The starting design is an antibody Fv directed at a DUF2442 domain-containing protein from Hyphomicrobiales.

The target sequence, possibly a single domain of the protein: MTTLDIDEGQLQVRSVDVTDDSIIFDMMDGRRIVAPLWWYPRLAKASPEQRAKGEILPFGDAVGWEDIDEYISAKALIIGGAAPGAILPAQAAE

The starting design: VH: QVQLQESGPGLVKPSQTLSLTCSFSGFSLTRPNVAVGWIRQPSGKGLEWLAHIFSKDDIYYNPSLKSRLTISKDTSKNQVSLKITSVTAADTAVYFCAHMRLRYASFDYWGQGTLVTVSS VL: DIQMTQSTSSLSASVGDRVTITCRASQSISGYLNWYQQKPGKAVKLLIYYASKLQSGVPSRFSGSGSGTDYTLTISSLQQEDFATYFCQQSYTSNMTFGQGTKLEIK

A model of the two together, with the target as the first chain:
């Protein structure tokens, strides 16, 4: 069995965007990683102004939203999984 | 009032595993923008960062030591542990744990340190 | 790896002096530079973060400046309690590194 070994220094974020239903990391290597916003309850409950304040953090491999005490690494976005307390919206089943 | 305290064995024989525990209060490692890290200082020398761990289990190791380091946490006990395998005299140092806020990655509160001596 | 160099390992000064301690990074670190104070027998104390931001509880005689590769810590009027060793640290990369330290001693 091969375990996935990710070097966080290789997962450099170029930009972040949060839409009404998604969080999007554009990576320095050209990849785009898209995850459902409902995975992250603090972002899902946040105002559009709060969502827009994501900042690429010092190591370059994560984004932080200081006002809502949220942090999402590129590694976590790739591995996936809804955060504790996440609520699946009704339309996501469609 | 953030407080951290290191505990360790004091004396470790070469080739054994060094185990350290950081017990802290005044914060919880349940918040995503906070980490606890380990830094060491050999006698009369500078500071060397070893590892840090976040509440979401994002772990970072000093690459020069990565094969020998294991960091873990027990959130319910407010503890972070560090293990260093196959120790030598070069691992003799004062070991500090410290609180880190992710925004600027600065170690804003430190423990007093615990001396570990590697000797036969 | 980003190497942090403090060109002066030991500095002698008198109470009331203006003291400047320098730190150079081997590549640009975009202001991700922190300063620490260490006294024997005491916990290490953060003074300055992000090059120039003063940590809560730190006296205003401490200030930081710099950009790119060159950074400075200034103590505008040295006090007796400021005799200590000062370290810079870059937090630009996850492999965070410290300068070797500058010991500030009584002249």

Numbering runs sequentially along each chain, without an antibody numbering scheme. All structures and binding outcomes here are computed predictions, not measurements.

The heavy chain makes most of the contacts. CDR-H1 sits against target D69 and E70, CDR-H2 reaches from target F59 to S73, and CDR-H3 meets both acidic and nonpolar residues, including target E55 and L57. The light chain rests on target P58 and F59. Each trial edits the running best, which begins as this design.

## Trial 1: R103S

Problem: Heavy-chain R103, in CDR-H3, forms salt bridges with target E55 and E66. What does R103S do?

Solution: The modelled interaction gets weaker, so the starting design stays. The serine cannot be placed reliably, but a short, neutral side chain presumably cannot replace arginine's attraction to those acids.

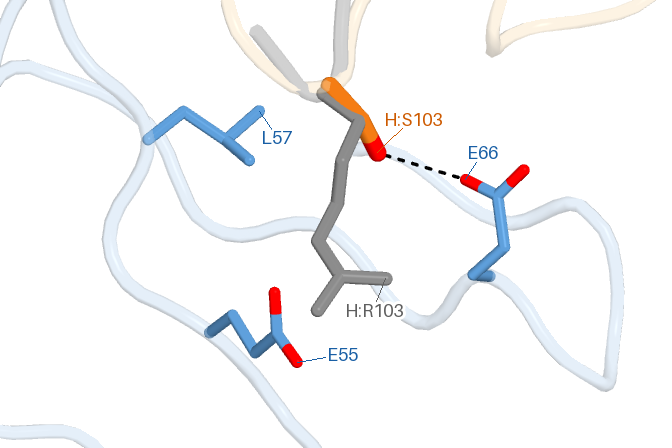
Heavy-chain R103S beside target E55, L57 and E66, with the old side chain gray, the new one orange and target residues blue. Each close-up shows one of several predicted models, with close polar atoms joined by dashes; the text follows the consensus of the predictions, so the two can differ.

## Trial 2: N33D

Problem: Heavy-chain N33, in CDR-H1, hydrogen-bonds to target D69 and rests against it. How does the similarly shaped aspartate of N33D fare?

Solution: The edit is expected to reduce affinity and is dropped. Its geometry is uncertain, though trading a hydrogen-bond donor for a negative charge probably repels target D69.

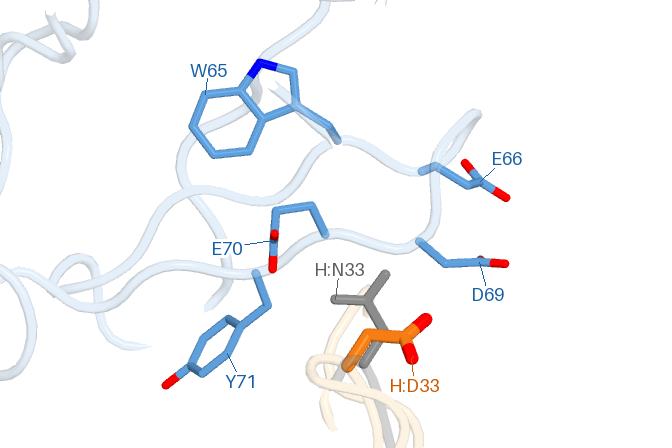
Heavy-chain N33D near target E66, D69 and E70.

## Trial 3: R101Y

Problem: Heavy-chain R101, in CDR-H3, has no consistent contact with the target. Does R101Y make a difference?

Solution: The modelled interaction gets stronger, and this becomes the running best. The tyrosine lies against target E66 and hydrogen-bonds to it, which likely explains the gain. Heavy-chain F54 also comes into contact with target Y71.

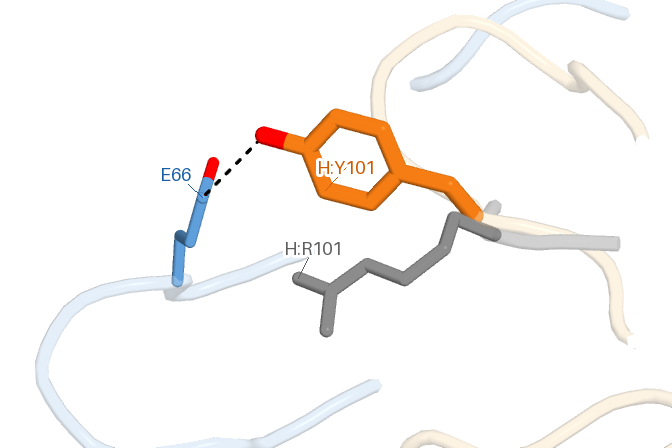
Heavy-chain R101Y next to target E66.

## Trial 4: R31H and P32F

Problem: In CDR-H1, heavy-chain R31 forms a salt bridge with target D69 while sitting near the positive target R42. Heavy-chain P32 touches target R42, D69 and E70. What happens with R31H and P32F together?

Solution: The pair is expected to reduce affinity, and neither edit is kept. The phenylalanine spreads over a broad patch including target L57, W65 and Y71, while the histidine touches target D69 without a salt bridge. Heavy-chain K56 also loses its hydrogen bond to the backbone of target Y71. These polar losses may outweigh the added packing, but neither edit can be singled out.

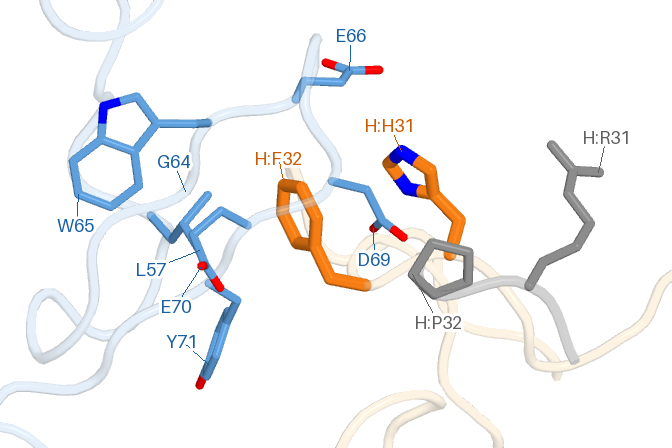
Heavy-chain R31H and P32F near target L57, W65, D69 and Y71, with the old binder overlaid on the new pose.

## Trial 5: N33L and S91V

Problem: Heavy-chain N33 hydrogen-bonds to target D69 and also touches E70, while light-chain S91, in CDR-L3, only grazes target P58 and F59. What comes of combining N33L with S91V?

Solution: Together they are expected to enhance affinity, and both carry forward. The leucine gives up the hydrogen bond but lies against target E66, D69, E70 and Y71. The valine remains at the fringe. Wider packing by leucine is a plausible cause, although the edits are not tested separately.

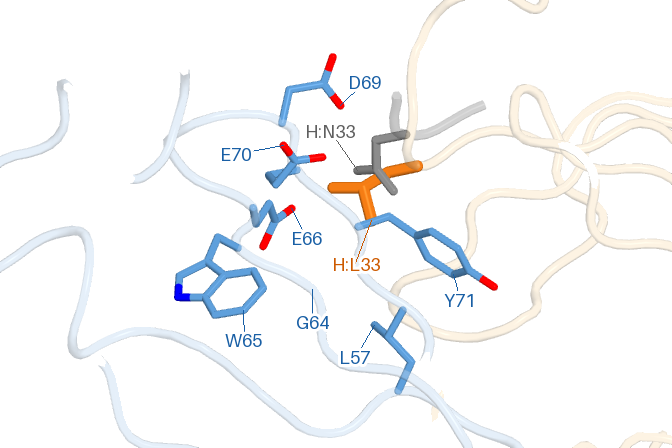
Heavy-chain N33L among target E66, D69, E70 and Y71.

## Trial 6: L33Y

Problem: Heavy-chain L33 now contacts target E66, D69, E70 and Y71. How does the site respond to L33Y?

Solution: The modelled interaction strengthens, making this the running best. The tyrosine meets target G64, E66 and D69, with a backbone hydrogen bond to D69. Heavy-chain R31 and L102 also settle against target D69 and L57, respectively. A large, neutral ring may seat both loops more snugly.

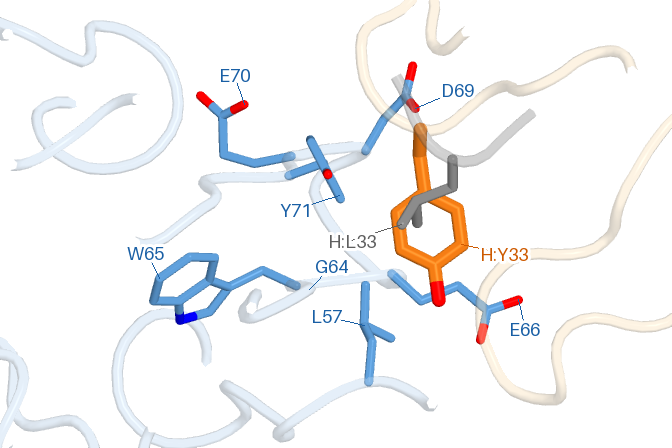
Heavy-chain L33Y with target G64, E66 and D69.

## Trial 7: R31V

Problem: Heavy-chain R31 leans on target D69 and forms a salt bridge with it, but lies close to the like-charged target R42. What is the net effect of R31V?

Solution: A large drop in affinity is predicted, so arginine stays. Valine makes no lasting target contact, and heavy-chain Y33 trades its backbone hydrogen bond to target D69 for bonds to the backbone of target W65 and E66. The salt bridge seems to be worth more than any relief from repulsion.

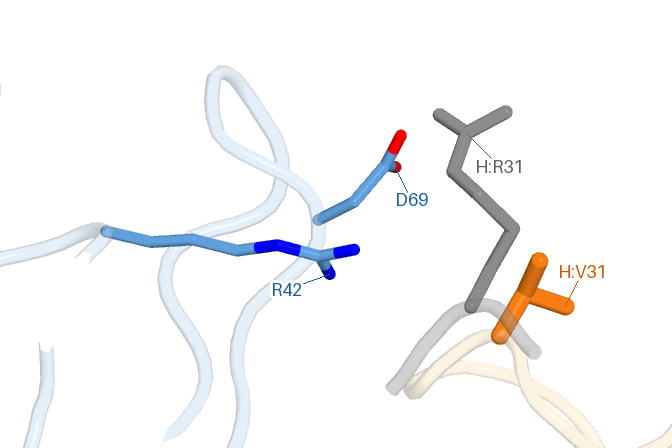
Heavy-chain R31V beside target R42 and D69.

## Trial 8: Y104L

Problem: Heavy-chain Y104, in CDR-H3, only brushes target P58. Does Y104L matter?

Solution: The modelled interaction gets much weaker, and the edit is discarded. Leucine has no stable contact with the target, and over in CDR-H1, heavy-chain R31 and P32 lose packing against target D69 and R42, respectively. The tyrosine's own contacts do not explain so large an effect; it may help hold the loops in position.

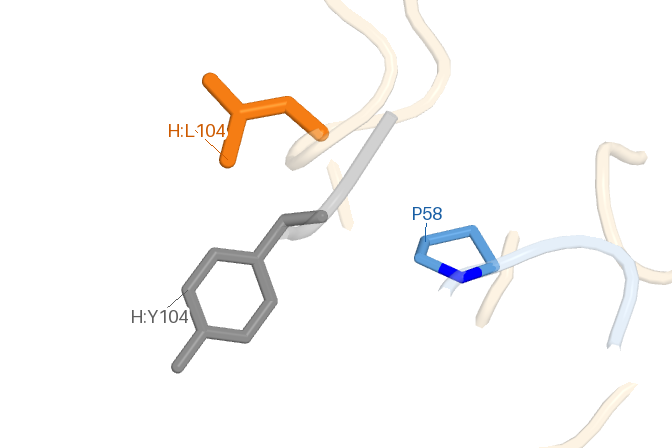
Heavy-chain Y104L near target P58.

## Trial 9: R31N

Problem: Heavy-chain R31 still pairs with target D69, close to target R42. What about a neutral but polar replacement, R31N?

Solution: This is expected to reduce affinity, leaving the running best unchanged. Asparagine scarcely reaches target D69, and heavy-chain Y33 shifts its contacts from that residue toward target L57 and W65. As with valine, the likely shortfall is in both length and positive charge.

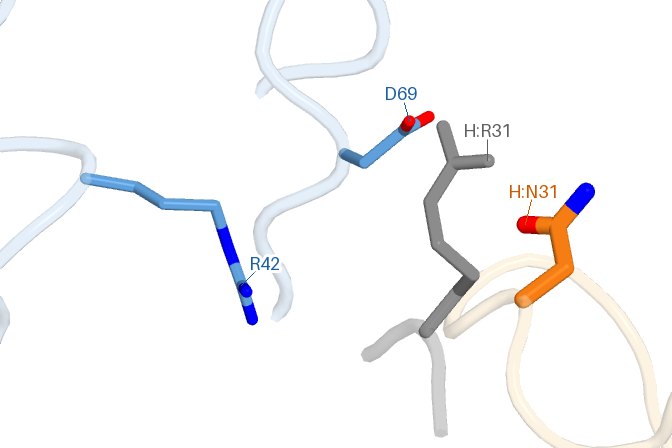
Heavy-chain R31N with target R42 and D69.

## Trial 10: Y33H

Problem: Heavy-chain Y33 lies against target G64, E66 and D69, with a backbone hydrogen bond to D69. How does a different ring, Y33H, compare?

Solution: Histidine gives a far weaker modelled interaction and is not adopted. It hydrogen-bonds to target D69 but no longer covers G64 or E66. Heavy-chain K56, Y101 and L102 lose packing too, suggesting that the larger ring supports the surrounding interface.

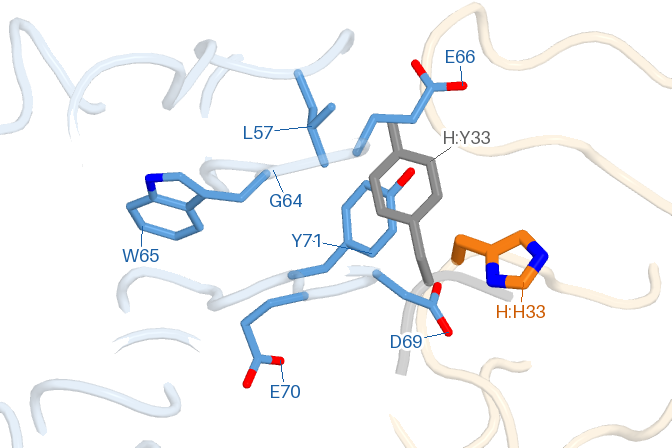
Heavy-chain Y33H among target G64, E66 and D69.

## Trial 11: L102E

Problem: Heavy-chain L102, in CDR-H3, nestles against target L57 and Y71. What follows from L102E?

Solution: The edit is expected to reduce affinity sharply, so leucine remains. Glutamate touches the same residues, but heavy-chain Y33 loses its hold on target D69. Pressing a carboxylate against nonpolar side chains, on an already acidic surface, is probably costly.

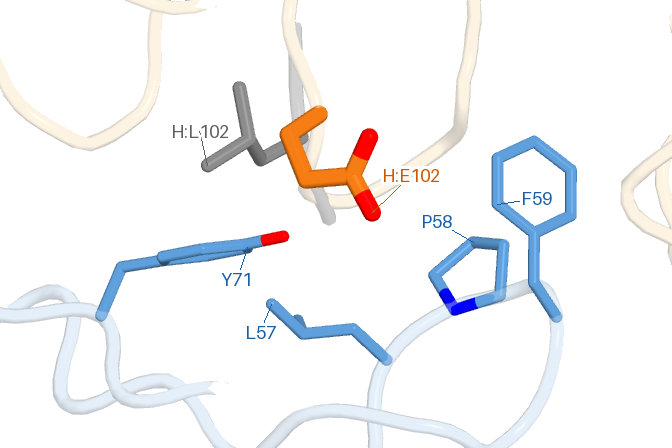
Heavy-chain L102E beside target L57 and Y71.

## Trial 12: P32W and Y33R

Problem: Heavy-chain P32 touches target R42 and D69, and heavy-chain Y33 covers target G64, E66 and D69. What do P32W and Y33R do in combination?

Solution: The modelled interaction weakens greatly, and both edits are dropped. Tryptophan contacts target L57, D69, E70 and Y71, while arginine forms a salt bridge with target D69 and a hydrogen bond to the backbone of E66. However, heavy-chain D58 loses its bond to target S73, and heavy-chain Y101 its packing against target E66. The new bulk may displace other contacts, though each edit's share is unknown.

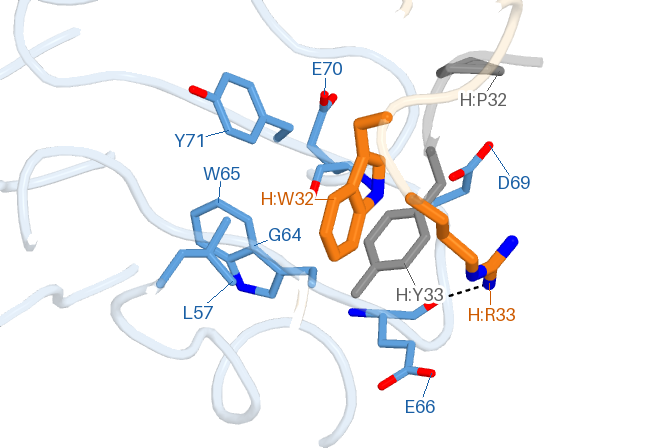
Heavy-chain P32W and Y33R near target L57, E66, D69 and Y71, with the old binder overlaid on the new pose.

## Trial 13: D58M

Problem: Heavy-chain D58, in CDR-H2, hydrogen-bonds to target Y71 and S73. How does D58M turn out?

Solution: Predicted affinity falls, and the running best stands. Methionine touches the same residues without the hydrogen bonds. Both target side chains carry hydroxyl groups, which likely suit a carboxylate better than a greasy partner.

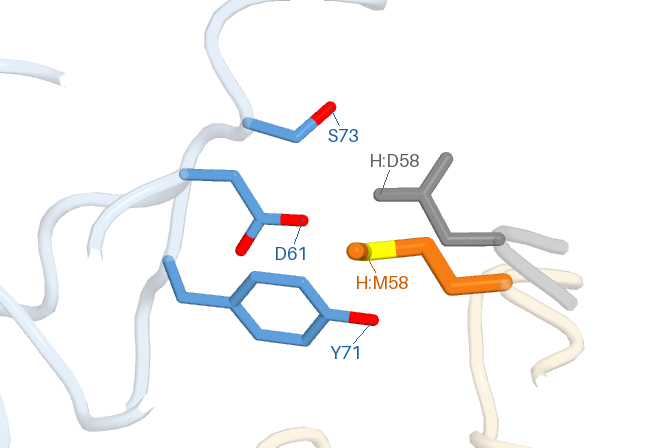
Heavy-chain D58M with target D61, Y71 and S73.

## Trial 14: L102Y and Y104V

Problem: Heavy-chain L102 sits against target L57 and Y71, while heavy-chain Y104 skims target P58. What results from L102Y plus Y104V?

Solution: The pair is expected to reduce affinity substantially and is set aside. The new tyrosine contacts target L57 and F59 and hydrogen-bonds to D61, leaving Y71, while valine hardly meets target P58. Heavy-chain Y33 and Y101 lose their hydrogen bonds to target D69 and E66, respectively. Either edit could be unsettling the loops.

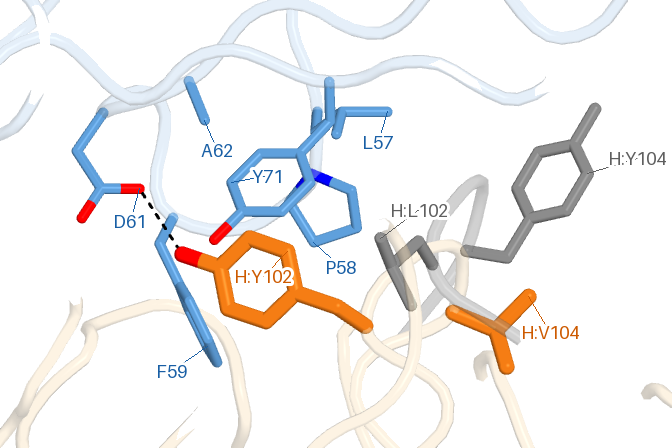
Heavy-chain L102Y and Y104V around target L57, P58, F59, D61 and Y71.

## Trial 15: Y104V

Problem: Heavy-chain Y104 makes only glancing contact with target P58. What does Y104V do alone?

Solution: The modelled interaction is much weaker, so tyrosine is retained. Valine finds no regular target partner, and heavy-chain R31 and P32 lose packing as they do with Y104L. This again suggests a structural role for the ring. Since Y104V is damaging alone, the effect of L102Y in the previous trial remains unresolved.

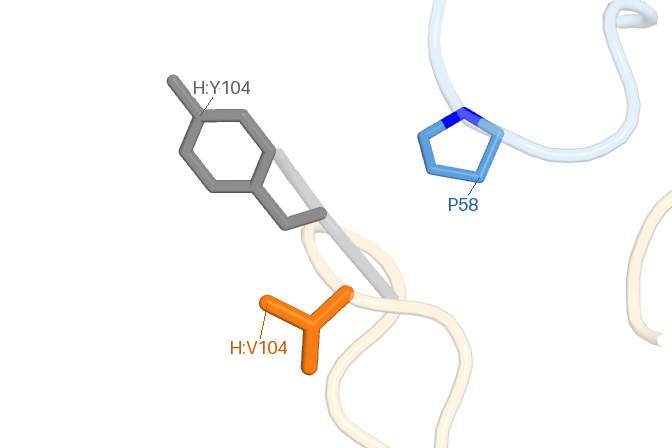
Heavy-chain Y104V near target P58.

## Trial 16: R103H

Problem: In the running best, heavy-chain R103 forms a salt bridge with target E55. How does R103H fare?

Solution: It is expected to reduce affinity and is not kept. Histidine hydrogen-bonds to target E55 and E66, but the salt bridge is gone. Histidine is mostly uncharged at neutral pH, so this result and the serine result both point to a preference for a long, positive side chain.

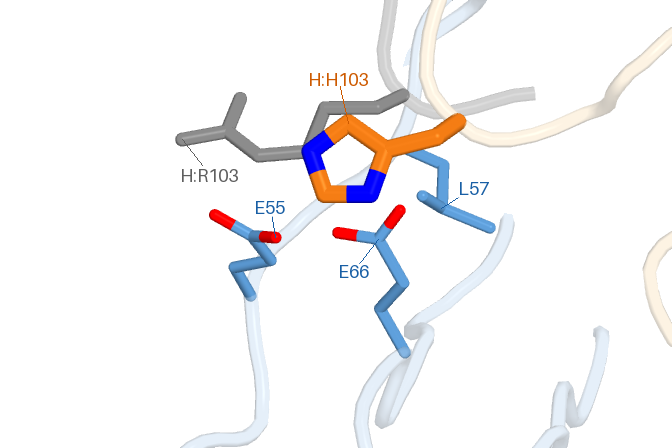
Heavy-chain R103H beside target E55, L57 and E66.

## What the target wants

The overall best is the design from trial 6, carrying heavy-chain N33Y and R101Y and light-chain S91V relative to the start. Its modelled interaction is much stronger than the starting design's, and its interface is predicted with moderate confidence.

Its sequence: VH: QVQLQESGPGLVKPSQTLSLTCSFSGFSLTRPYVAVGWIRQPSGKGLEWLAHIFSKDDIYYNPSLKSRLTISKDTSKNQVSLKITSVTAADTAVYFCAHMYLRYASFDYWGQGTLVTVSS VL: DIQMTQSTSSLSASVGDRVTITCRASQSISGYLNWYQQKPGKAVKLLIYYASKLQSGVPSRFSGSGSGTDYTLTISSLQQEDFATYFCQQVYTSNMTFGQGTKLEIK

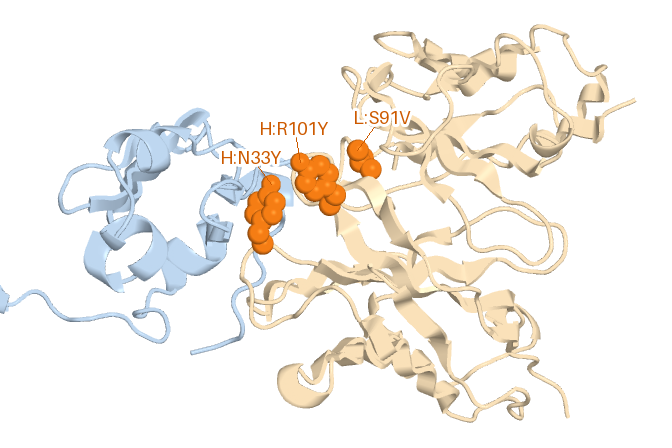
The whole final complex, with the target pale blue, the binder pale orange and side chains that differ from the start as orange spheres.

The predictions favor arginine at heavy-chain positions 31 and 103, where it reaches target D69 and E55. Positive charge is not preferred everywhere on this acidic surface: tyrosine outranks arginine at heavy-chain 101, beside target E66. Tyrosine is also the best residue tried at heavy-chain 33, across target G64, E66 and D69.

Around target Y71, the models favor nonpolar leucine at heavy-chain 102 and hydrogen-bonding aspartate at heavy-chain 58. They also strongly favor keeping heavy-chain Y104, despite its slight contact. The separate value of light-chain V91 is unknown.

The predictions argue against acids at heavy-chain 33 or 102, shorter neutral replacements for heavy-chain R31 and R103, and aliphatic side chains at heavy-chain 104. Large aromatics at heavy-chain 32 also fare poorly, though they appear only alongside other edits. Here, a side chain that touches more of the target can still accompany lower predicted affinity when existing salt bridges and hydrogen bonds are lost.